# Fitting a minibinder to the loops of an IS200-like transposase

How can a small helical protein grip a surface made mostly of loops? This site, on a transposase IS200-like domain-containing protein from Pseudomonadota, mixes charged side chains, nonpolar ones and exposed backbone. A binder has to match that uneven shape while compensating for the water it strips from polar groups.

Target sequence: MPRSPRILLAHQPHHIVQRGHRQEAVFRIPSDYRAYLSDLYQQTSALGVAVHAWCLMPNHVHLLLTPGDDPRTISRVLQYLARRATVRWNARRRTTGSLWEARFKSRVVDEERYLLECCRYIELNPVRAGLARTPDGYPWSSCRERMGMAASRLLTFHPLYLAMGNSDEARREAYRLFLTECARPRLVDTH

Starting minibinder, 64 residues long: MTEAARKRRRELIARNIQYRQVVEMLDERGREQGGLSPDDEEFKRERQEEIARNEREIEELLGQ

Structure prediction before any mutation:
Amino acid sequence: MPRSPRILLAHQPHHIVQRGHRQEAVFRIPSDYRAYLSDLYQQTSALGVAVHAWCLMPNHVHLLLTPGDDPRTISRVLQYLARRATVRWNARRRTTGSLWEARFKSRVVDEERYLLECCRYIELNPVRAGLARTPDGYPWSSCRERMGMAASRLLTFHPLYLAMGNSDEARREAYRLFLTECARPRLVDTH
Amino acid sequence: MTEAARKRRRELIARNIQYRQVVEMLDERGREQGGLSPDDEEFKRERQEEIARNEREIEELLGQ
């Protein structure tokens, strides 16, 4: 039973983070990542939760989600994902207990000020962690889908992203520049 | 071993788990594409070097 209520707001974007126990890996092989993404797609589609960005790091996840009228659907999605990942992990490793350190953490994101910066933060995470040289070089983030390099249909483009250009190509070019603007200074500073 | 050394060792172990996944990802990419690009080969080498460097520091911390 939670000791304090989590702030979840209808129709507002939320930055979601959930980490593995003791910072241990929660994804080890490609099928771990694919299974999580399949569950994410199924649950968000069924519950009417929009996905604006995502990144599966080996030991934690970042999601940017907007619920519809019932903000508790975020909790249902995340509880389902955490449980399914734990079951798959324990079955393969013949272990018990939770894969995750704690319940997911969430923060409401100010759309006007921080929505695109949050997308960038999430999609640059693998570069900052030294897991890819470019954001589109990491297979387990939404950057590849956003750039038209992956066939997945998990993303709902937020109106602020759509406003970056009047065509898919224009938006991709503007967003590429936006990513590059931040990535170079941060790559130098991450050491 | 101090608390700081213990924390550093755990951090390095966790980083190497992630870096090994990167090497595996690049190897898979190379199999799919009939070889790695020069940029990917350099990145793979850099991660392997980082893994080796971290392994040495992990061993040094354990020897304290």

All structures and outcomes here come from computation, not from laboratory measurement. Each variant is made from, and compared with, the best design so far, called the parent.

## 1. Position 43

What does valine in place of Phe43, on the binder's second helix, do?

Result: The modelled interaction gets much weaker, and the parent stays. Phe43 lies against the target's Leu131, Ala132 and Arg133, whereas the variant has no reliable placement. Valine is probably too short to cover this stretch.

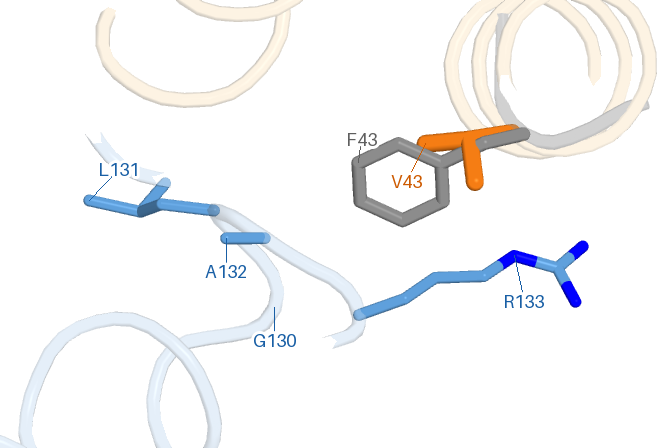
Valine (orange) in place of Phe43 (gray), overlaid on the parent's pose, with target Gly130, Leu131, Ala132 and Arg133 in blue. The close-ups each come from a single predicted structure, whose polar contacts are dashed; the text follows the consensus of the predictions, so the two can differ.

## 2. Positions 25 and 57

How does the binder fare with alanine in place of Met25 and leucine in place of Glu57?

Result: It scores below the parent, and neither change is kept. Met25, on the first helix, rests on target Pro139, while Glu57 has no lasting contact. The variant cannot be placed with confidence. Lost packing on the proline is a plausible cause, though neither change is tested alone.

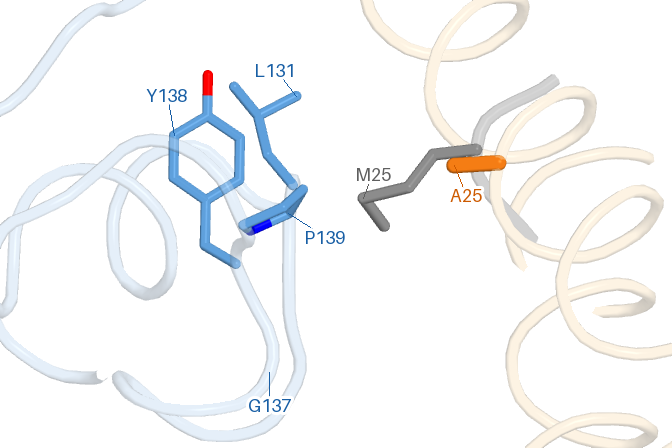
Alanine in place of Met25, with target Leu131, Gly137, Tyr138 and Pro139.

## 3. Position 17

What follows from glutamate in place of Ile17, on the first helix?

Result: The change is predicted to boost binding greatly, and this variant becomes the parent. Isoleucine only grazes target Ala25, but glutamate forms a salt bridge with target Arg28. Pairing these opposite charges apparently outweighs the loss of a hydrogen bond from binder Gln18 to target Asn59.

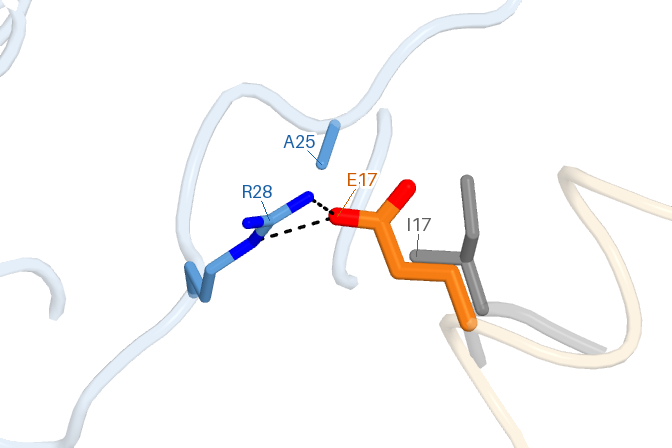
Glutamate in place of Ile17, with target Ala25 and Arg28.

## 4. Positions 21 and 47

What happens with methionine in place of Gln21 and glutamine in place of Arg47?

Result: The variant scores far below the parent and is dropped. Gln21 hydrogen-bonds to the target's Phe27 backbone and Tyr33, and nestles against Arg28 and Pro58. Binder Arg47 bonds to the backbone of target Gly130. No dependable pose emerges for the variant. Methionine cannot reproduce an amide's hydrogen bonds, but either change could be responsible.

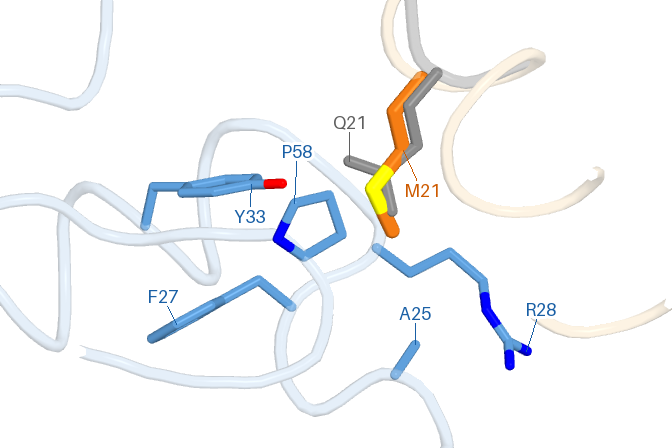
Methionine in place of Gln21, with target Ala25, Phe27, Arg28, Tyr33 and Pro58.

## 5. Positions 11 and 50

What comes of two charge reversals, arginine in place of Glu11 and lysine in place of Glu50?

Result: Predicted binding is about the same, so the parent stays. Glu11 only brushes target Gln23, and Glu50 and both replacements lack a steady partner. These positions seem too peripheral for their charge to matter much.

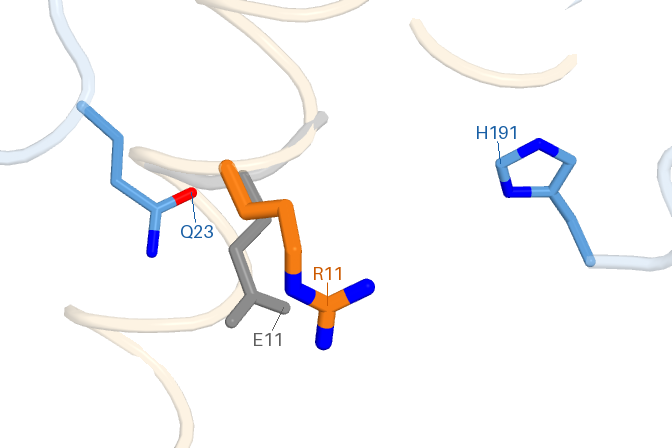
Arginine in place of Glu11, with target Gln23 and His191.

## 6. Positions 28 and 43

How do aspartate in place of Glu28 and glutamate in place of Phe43 affect the design?

Result: Together they are predicted to diminish binding sharply, and both are discarded. Glu28 has no stable contact to lose, while Phe43 covers target Leu131 through Arg133. The variant's placement is uncertain. Glutamate might in principle pair with Arg133, but it is probably a poor substitute for a broad nonpolar ring.

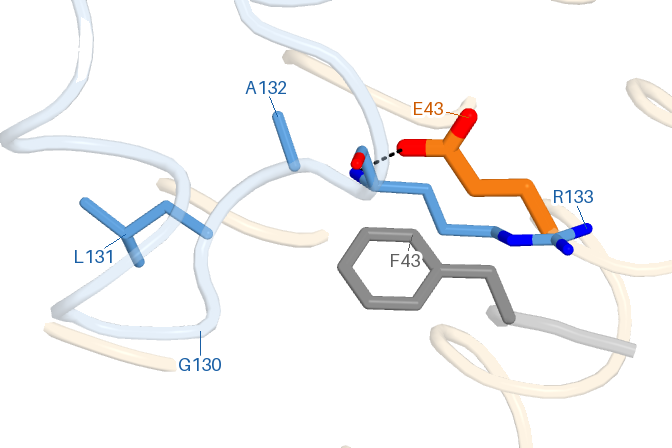
Glutamate in place of Phe43, with target Gly130, Leu131, Ala132 and Arg133.

## 7. Position 17

What is the effect of tryptophan in place of Glu17?

Result: The modelled interaction becomes far weaker, and glutamate stays. A neutral indole cannot keep the salt bridge to target Arg28, and the variant finds no convincing pose. Since the starting design does find one with isoleucine here, tryptophan's bulk may be an added problem.

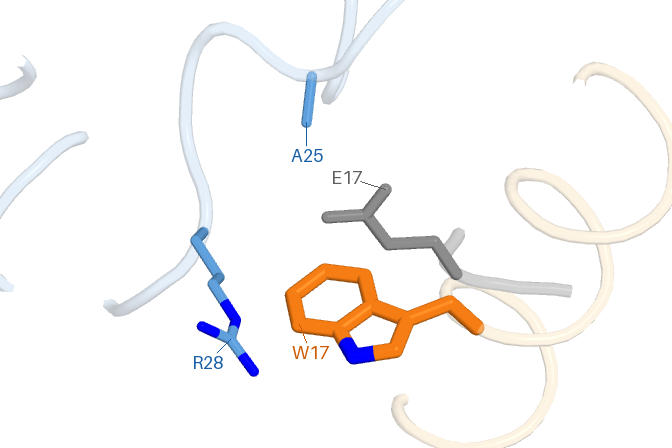
Tryptophan in place of Glu17, with target Ala25 and Arg28.

## 8. Positions 14 and 25

What do asparagine in place of Ala14 and tryptophan in place of Met25 do on the first helix?

Result: The modelled interaction gets stronger, and both changes carry forward. Where methionine meets only target Pro139, tryptophan spreads across Tyr33, Tyr138, Pro139 and Trp140. Ala14 skims target Gln23, and asparagine touches Arg22, Gln23 and Glu24 just as lightly. A large ring among aromatic residues and a proline is the likelier source of the gain, though it is not isolated.

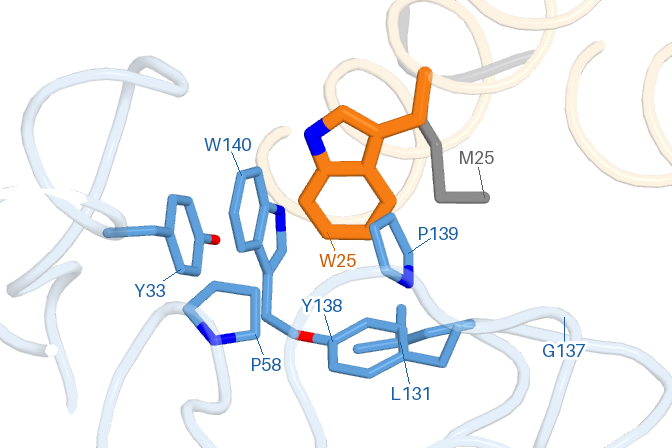
Tryptophan in place of Met25, with target Tyr33, Pro58, Leu131, Gly137, Tyr138, Pro139 and Trp140.

## 9. Positions 17 and 43

Where does a variant with arginine in place of Glu17 and isoleucine in place of Phe43 rank?

Result: It falls far below the parent, which is retained. With no trustworthy pose, the explanation rests on the parent's contacts. Arginine would put a positive charge where glutamate pairs with target Arg28, and isoleucine lacks the flat face that lies on target Leu131 through Arg133. Either could hurt.

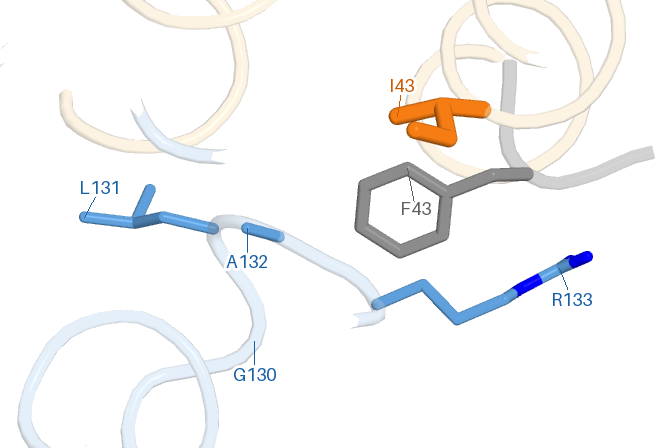
Isoleucine in place of Phe43, with target Gly130, Leu131, Ala132 and Arg133.

## 10. Positions 19 and 42

What happens with leucine in place of Tyr19 and tyrosine in place of Glu42?

Result: The pair is predicted to boost binding and gives the new parent. Tyr19 leans on target Leu131, whereas leucine only grazes Gly130 and Leu131. Glu42 brushes target Arg133, and its replacement has no steady contact.

These local contacts do not explain the gain, but others shift. Binder Arg15 gains a hydrogen bond to the target's Ala129 backbone, while binder Arg29 and Asp39 settle against target Gly137 and Arg133, respectively. Binder Glu46 loses its salt bridge to Arg133, and Arg47 its bond to the Gly130 backbone. The helices may be seating differently.

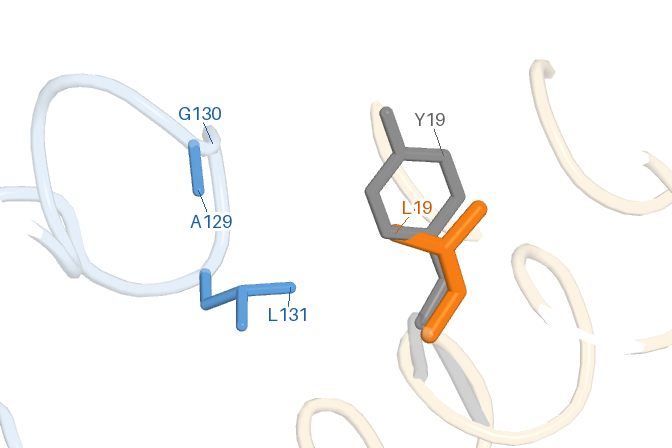
Leucine in place of Tyr19, with target Ala129, Gly130 and Leu131.

## 11. Positions 15 and 43

How does the design respond to valine in place of Arg15 and tyrosine in place of Phe43?

Result: Predicted binding drops steeply, and the parent stands. Valine gives up the hydrogen bond to the target's Ala129 backbone. Tyrosine bonds to the backbone of target Gly130 and Ala132 and still rests on Ala132 and Arg133, but no longer on Leu131. Binder Glu17 also gains packing against target Arg28. The added contacts apparently fail to repay the losses, although the blame cannot be divided between the changes.

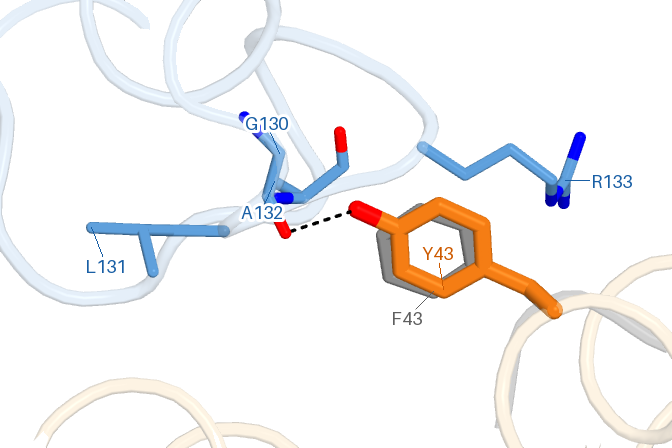
Tyrosine in place of Phe43, with target Gly130, Leu131, Ala132 and Arg133.

## 12. Positions 22 and 47

What do serine in place of Val22 and lysine in place of Arg47 bring?

Result: The variant scores far below the parent and is set aside. Like valine, serine sits against target Leu131, and it adds a hydrogen bond to that residue's backbone. Lysine bonds to the backbone of target Gly130, which Arg47 now hardly reaches. Binder Arg29, meanwhile, stops packing against target Gly137. Burying polar groups costs hydration, which the new bonds may not recover.

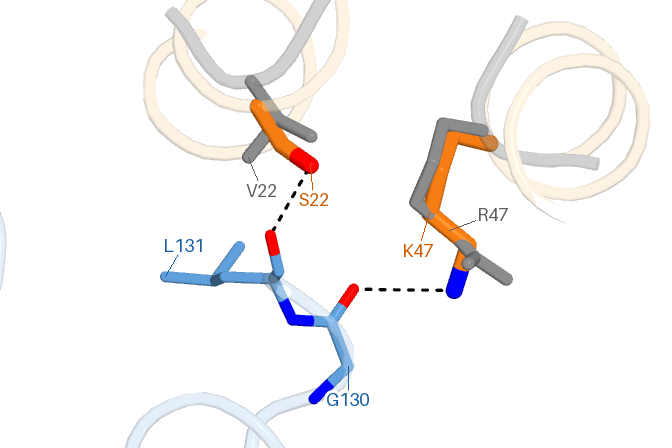
Serine in place of Val22 and lysine in place of Arg47, with target Gly130 and Leu131.

## 13. Positions 25 and 43

What if the rings trade places, with phenylalanine in place of Trp25 and tryptophan in place of Phe43?

Result: The modelled interaction gets weaker, and the swap is not kept. Position 25 retains target Pro139 but loses Tyr33, Tyr138 and Trp140, while position 43 adds target Gly130 to its earlier partners. Elsewhere, binder Gln21 gains packing on target Pro58, Asn14 loses it on target Glu24, and Arg10 no longer sits near the like charge of target Arg22. The shrunken contact at position 25 may dominate.

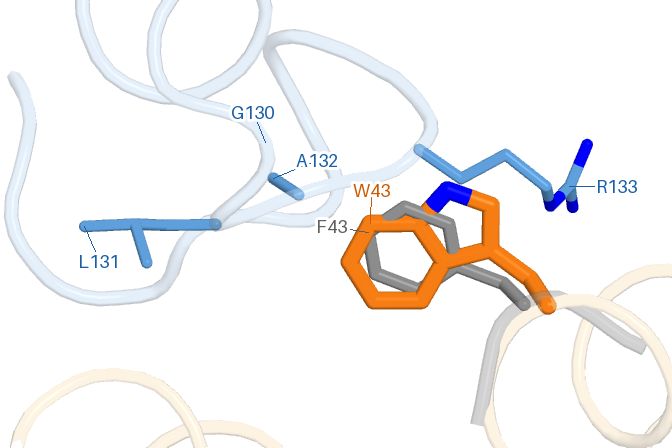
Tryptophan in place of Phe43, with target Gly130, Leu131, Ala132 and Arg133.

## 14. Positions 22 and 39

How do tyrosine in place of Val22 and arginine in place of Asp39 fare?

Result: They are predicted to diminish binding greatly, so the parent remains. Val22 fits against target Leu131, and Asp39 both packs and forms a salt bridge with target Arg133. The variant cannot be reliably positioned. Tyrosine may crowd a small space, and arginine may repel Arg133.

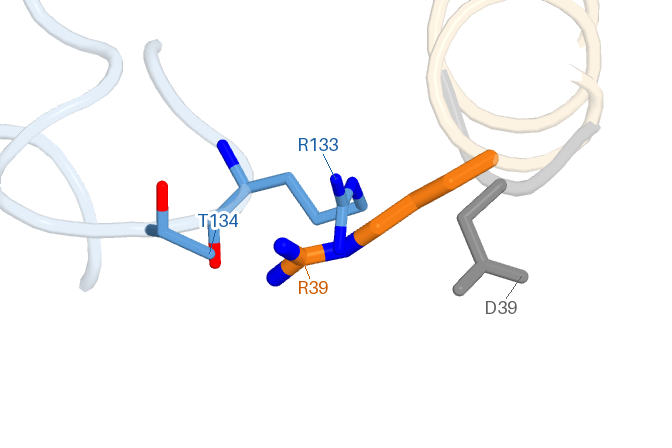
Arginine in place of Asp39, overlaid on the parent's pose, with target Arg133 and Thr134.

## 15. Positions 29 and 40

What comes of lysine in place of Arg29 and glutamate in place of Asp40?

Result: This variant scores below the parent and is not carried on. Arg29 lies against target Gly137 and bonds to its backbone, while lysine holds no steady contact. Asp40's salt bridge with target Arg133 fades to a light touch with glutamate. Binder Trp25 also loses its packing on target Tyr33 and Trp140. Both charges are preserved, so length and shape seem to matter.

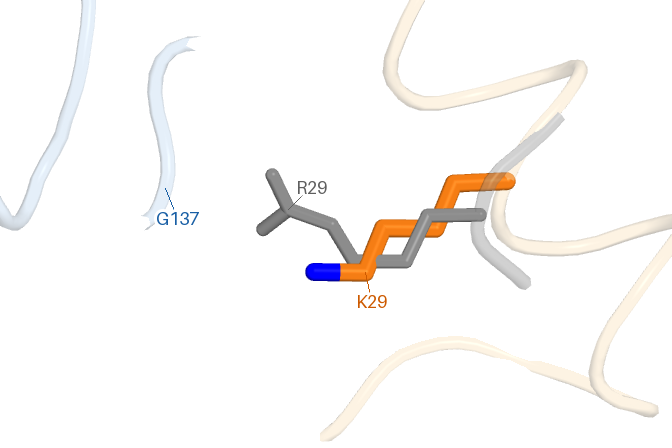
Lysine in place of Arg29, with target Gly137.

## 16. Position 47

What does serine in place of Arg47, on the second helix, do?

Result: The modelled interaction weakens greatly, and arginine stays. Arg47 only skims target Gly130 and serine has no lasting contact, which hardly explains so large an effect. Binder Trp25, however, trades target Tyr33 and Tyr138 for Gly137, and binder Arg10 leaves the vicinity of target Arg22. Arg47 may help set the binder's overall position.

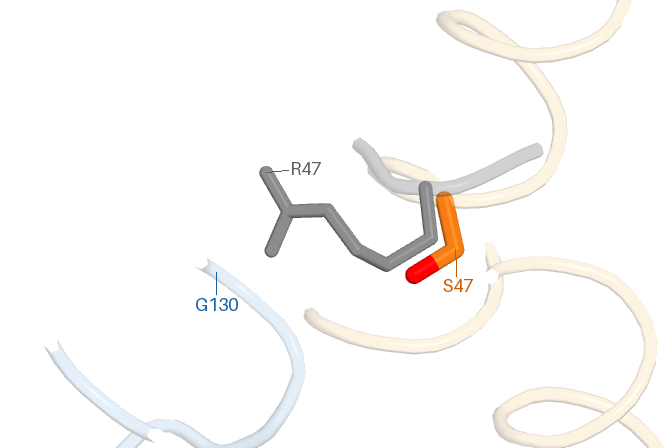
Serine in place of Arg47, with target Gly130.

## 17. Position 43

How does valine in place of Phe43 fare in the current parent?

Result: It again scores far lower and is rejected. Without the ring against target Leu131, Ala132 and Arg133, no credible pose is found. The changes accumulated elsewhere evidently do not make up for it.

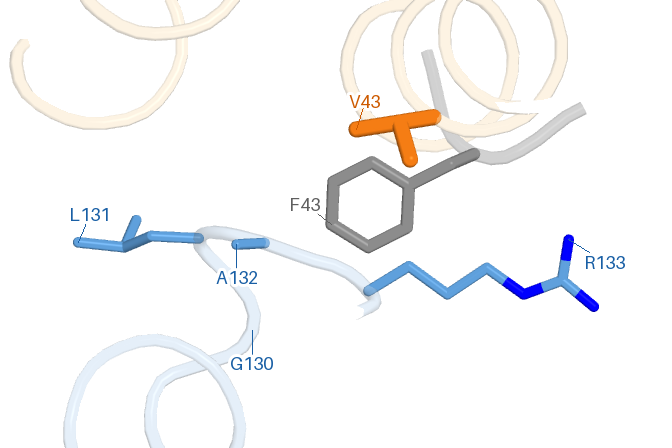
Valine in place of Phe43, with target Gly130, Leu131, Ala132 and Arg133.

## 18. Positions 17 and 21

What happens with leucine in place of Glu17 and arginine in place of Gln21?

Result: Predicted binding is much weaker, and the parent is kept. Leucine cannot form Glu17's salt bridge with target Arg28. Gln21 bonds to the target's Phe27 backbone and Tyr33 while lying against Arg28 and Tyr33, so arginine there would probably bring like charges together. The variant has no reliable pose to confirm either explanation.

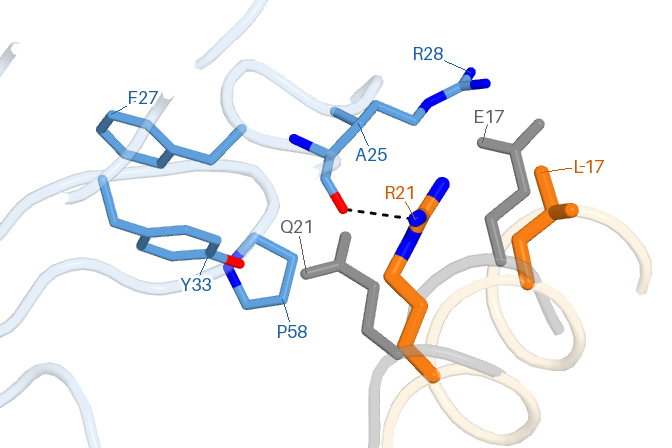
Arginine in place of Gln21 and leucine in place of Glu17, with target Ala25, Phe27, Arg28, Tyr33 and Pro58.

## What this target wants from a binder

The best design overall is variant 10: MTEAARKRRRELINRNEQLRQVVEWLDERGREQGGLSPDDEYFKRERQEEIARNEREIEELLGQ

It carries Asn14, Glu17, Leu19, Trp25 and Tyr42, scores far above the start, and has a confidently predicted interface.

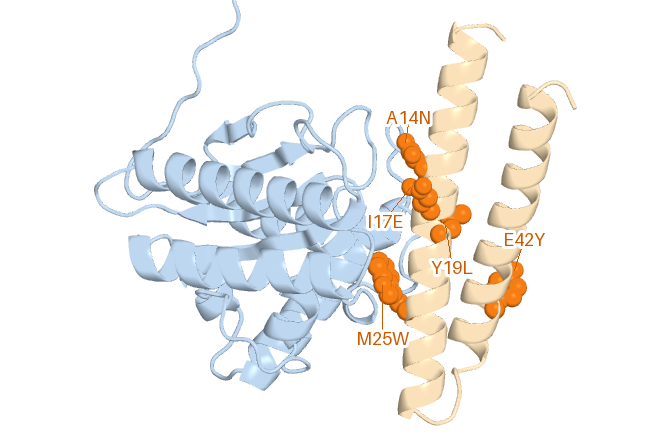
The final complex, with the target pale blue, the binder pale orange and side chains that differ from the start as orange spheres.

The clearest evidence comes from single changes. The predictions favor glutamate at binder position 17 to pair with target Arg28, and phenylalanine at 43 to cover target Leu131 through Arg133. They also favor arginine at 47, despite its slight direct contact.

Paired changes give more tentative guidance. On the first helix, the predictions favor tryptophan at 25 for the aromatic patch around target Pro139, glutamine at 21 for hydrogen bonds to target Phe27 and Tyr33, and a small nonpolar valine at 22 against target Leu131. Arginines at 15 and 29 reach the target's backbone, and on the second helix, aspartates at 39 and 40 pair with target Arg133. Leu19 and Tyr42 are favored together, for reasons that remain unclear.

The predictions argue against shrinking the rings at 25 and 43, placing positive charge opposite target Arg28 or Arg133, and assuming that a similar side chain or an extra hydrogen bond will preserve the fit.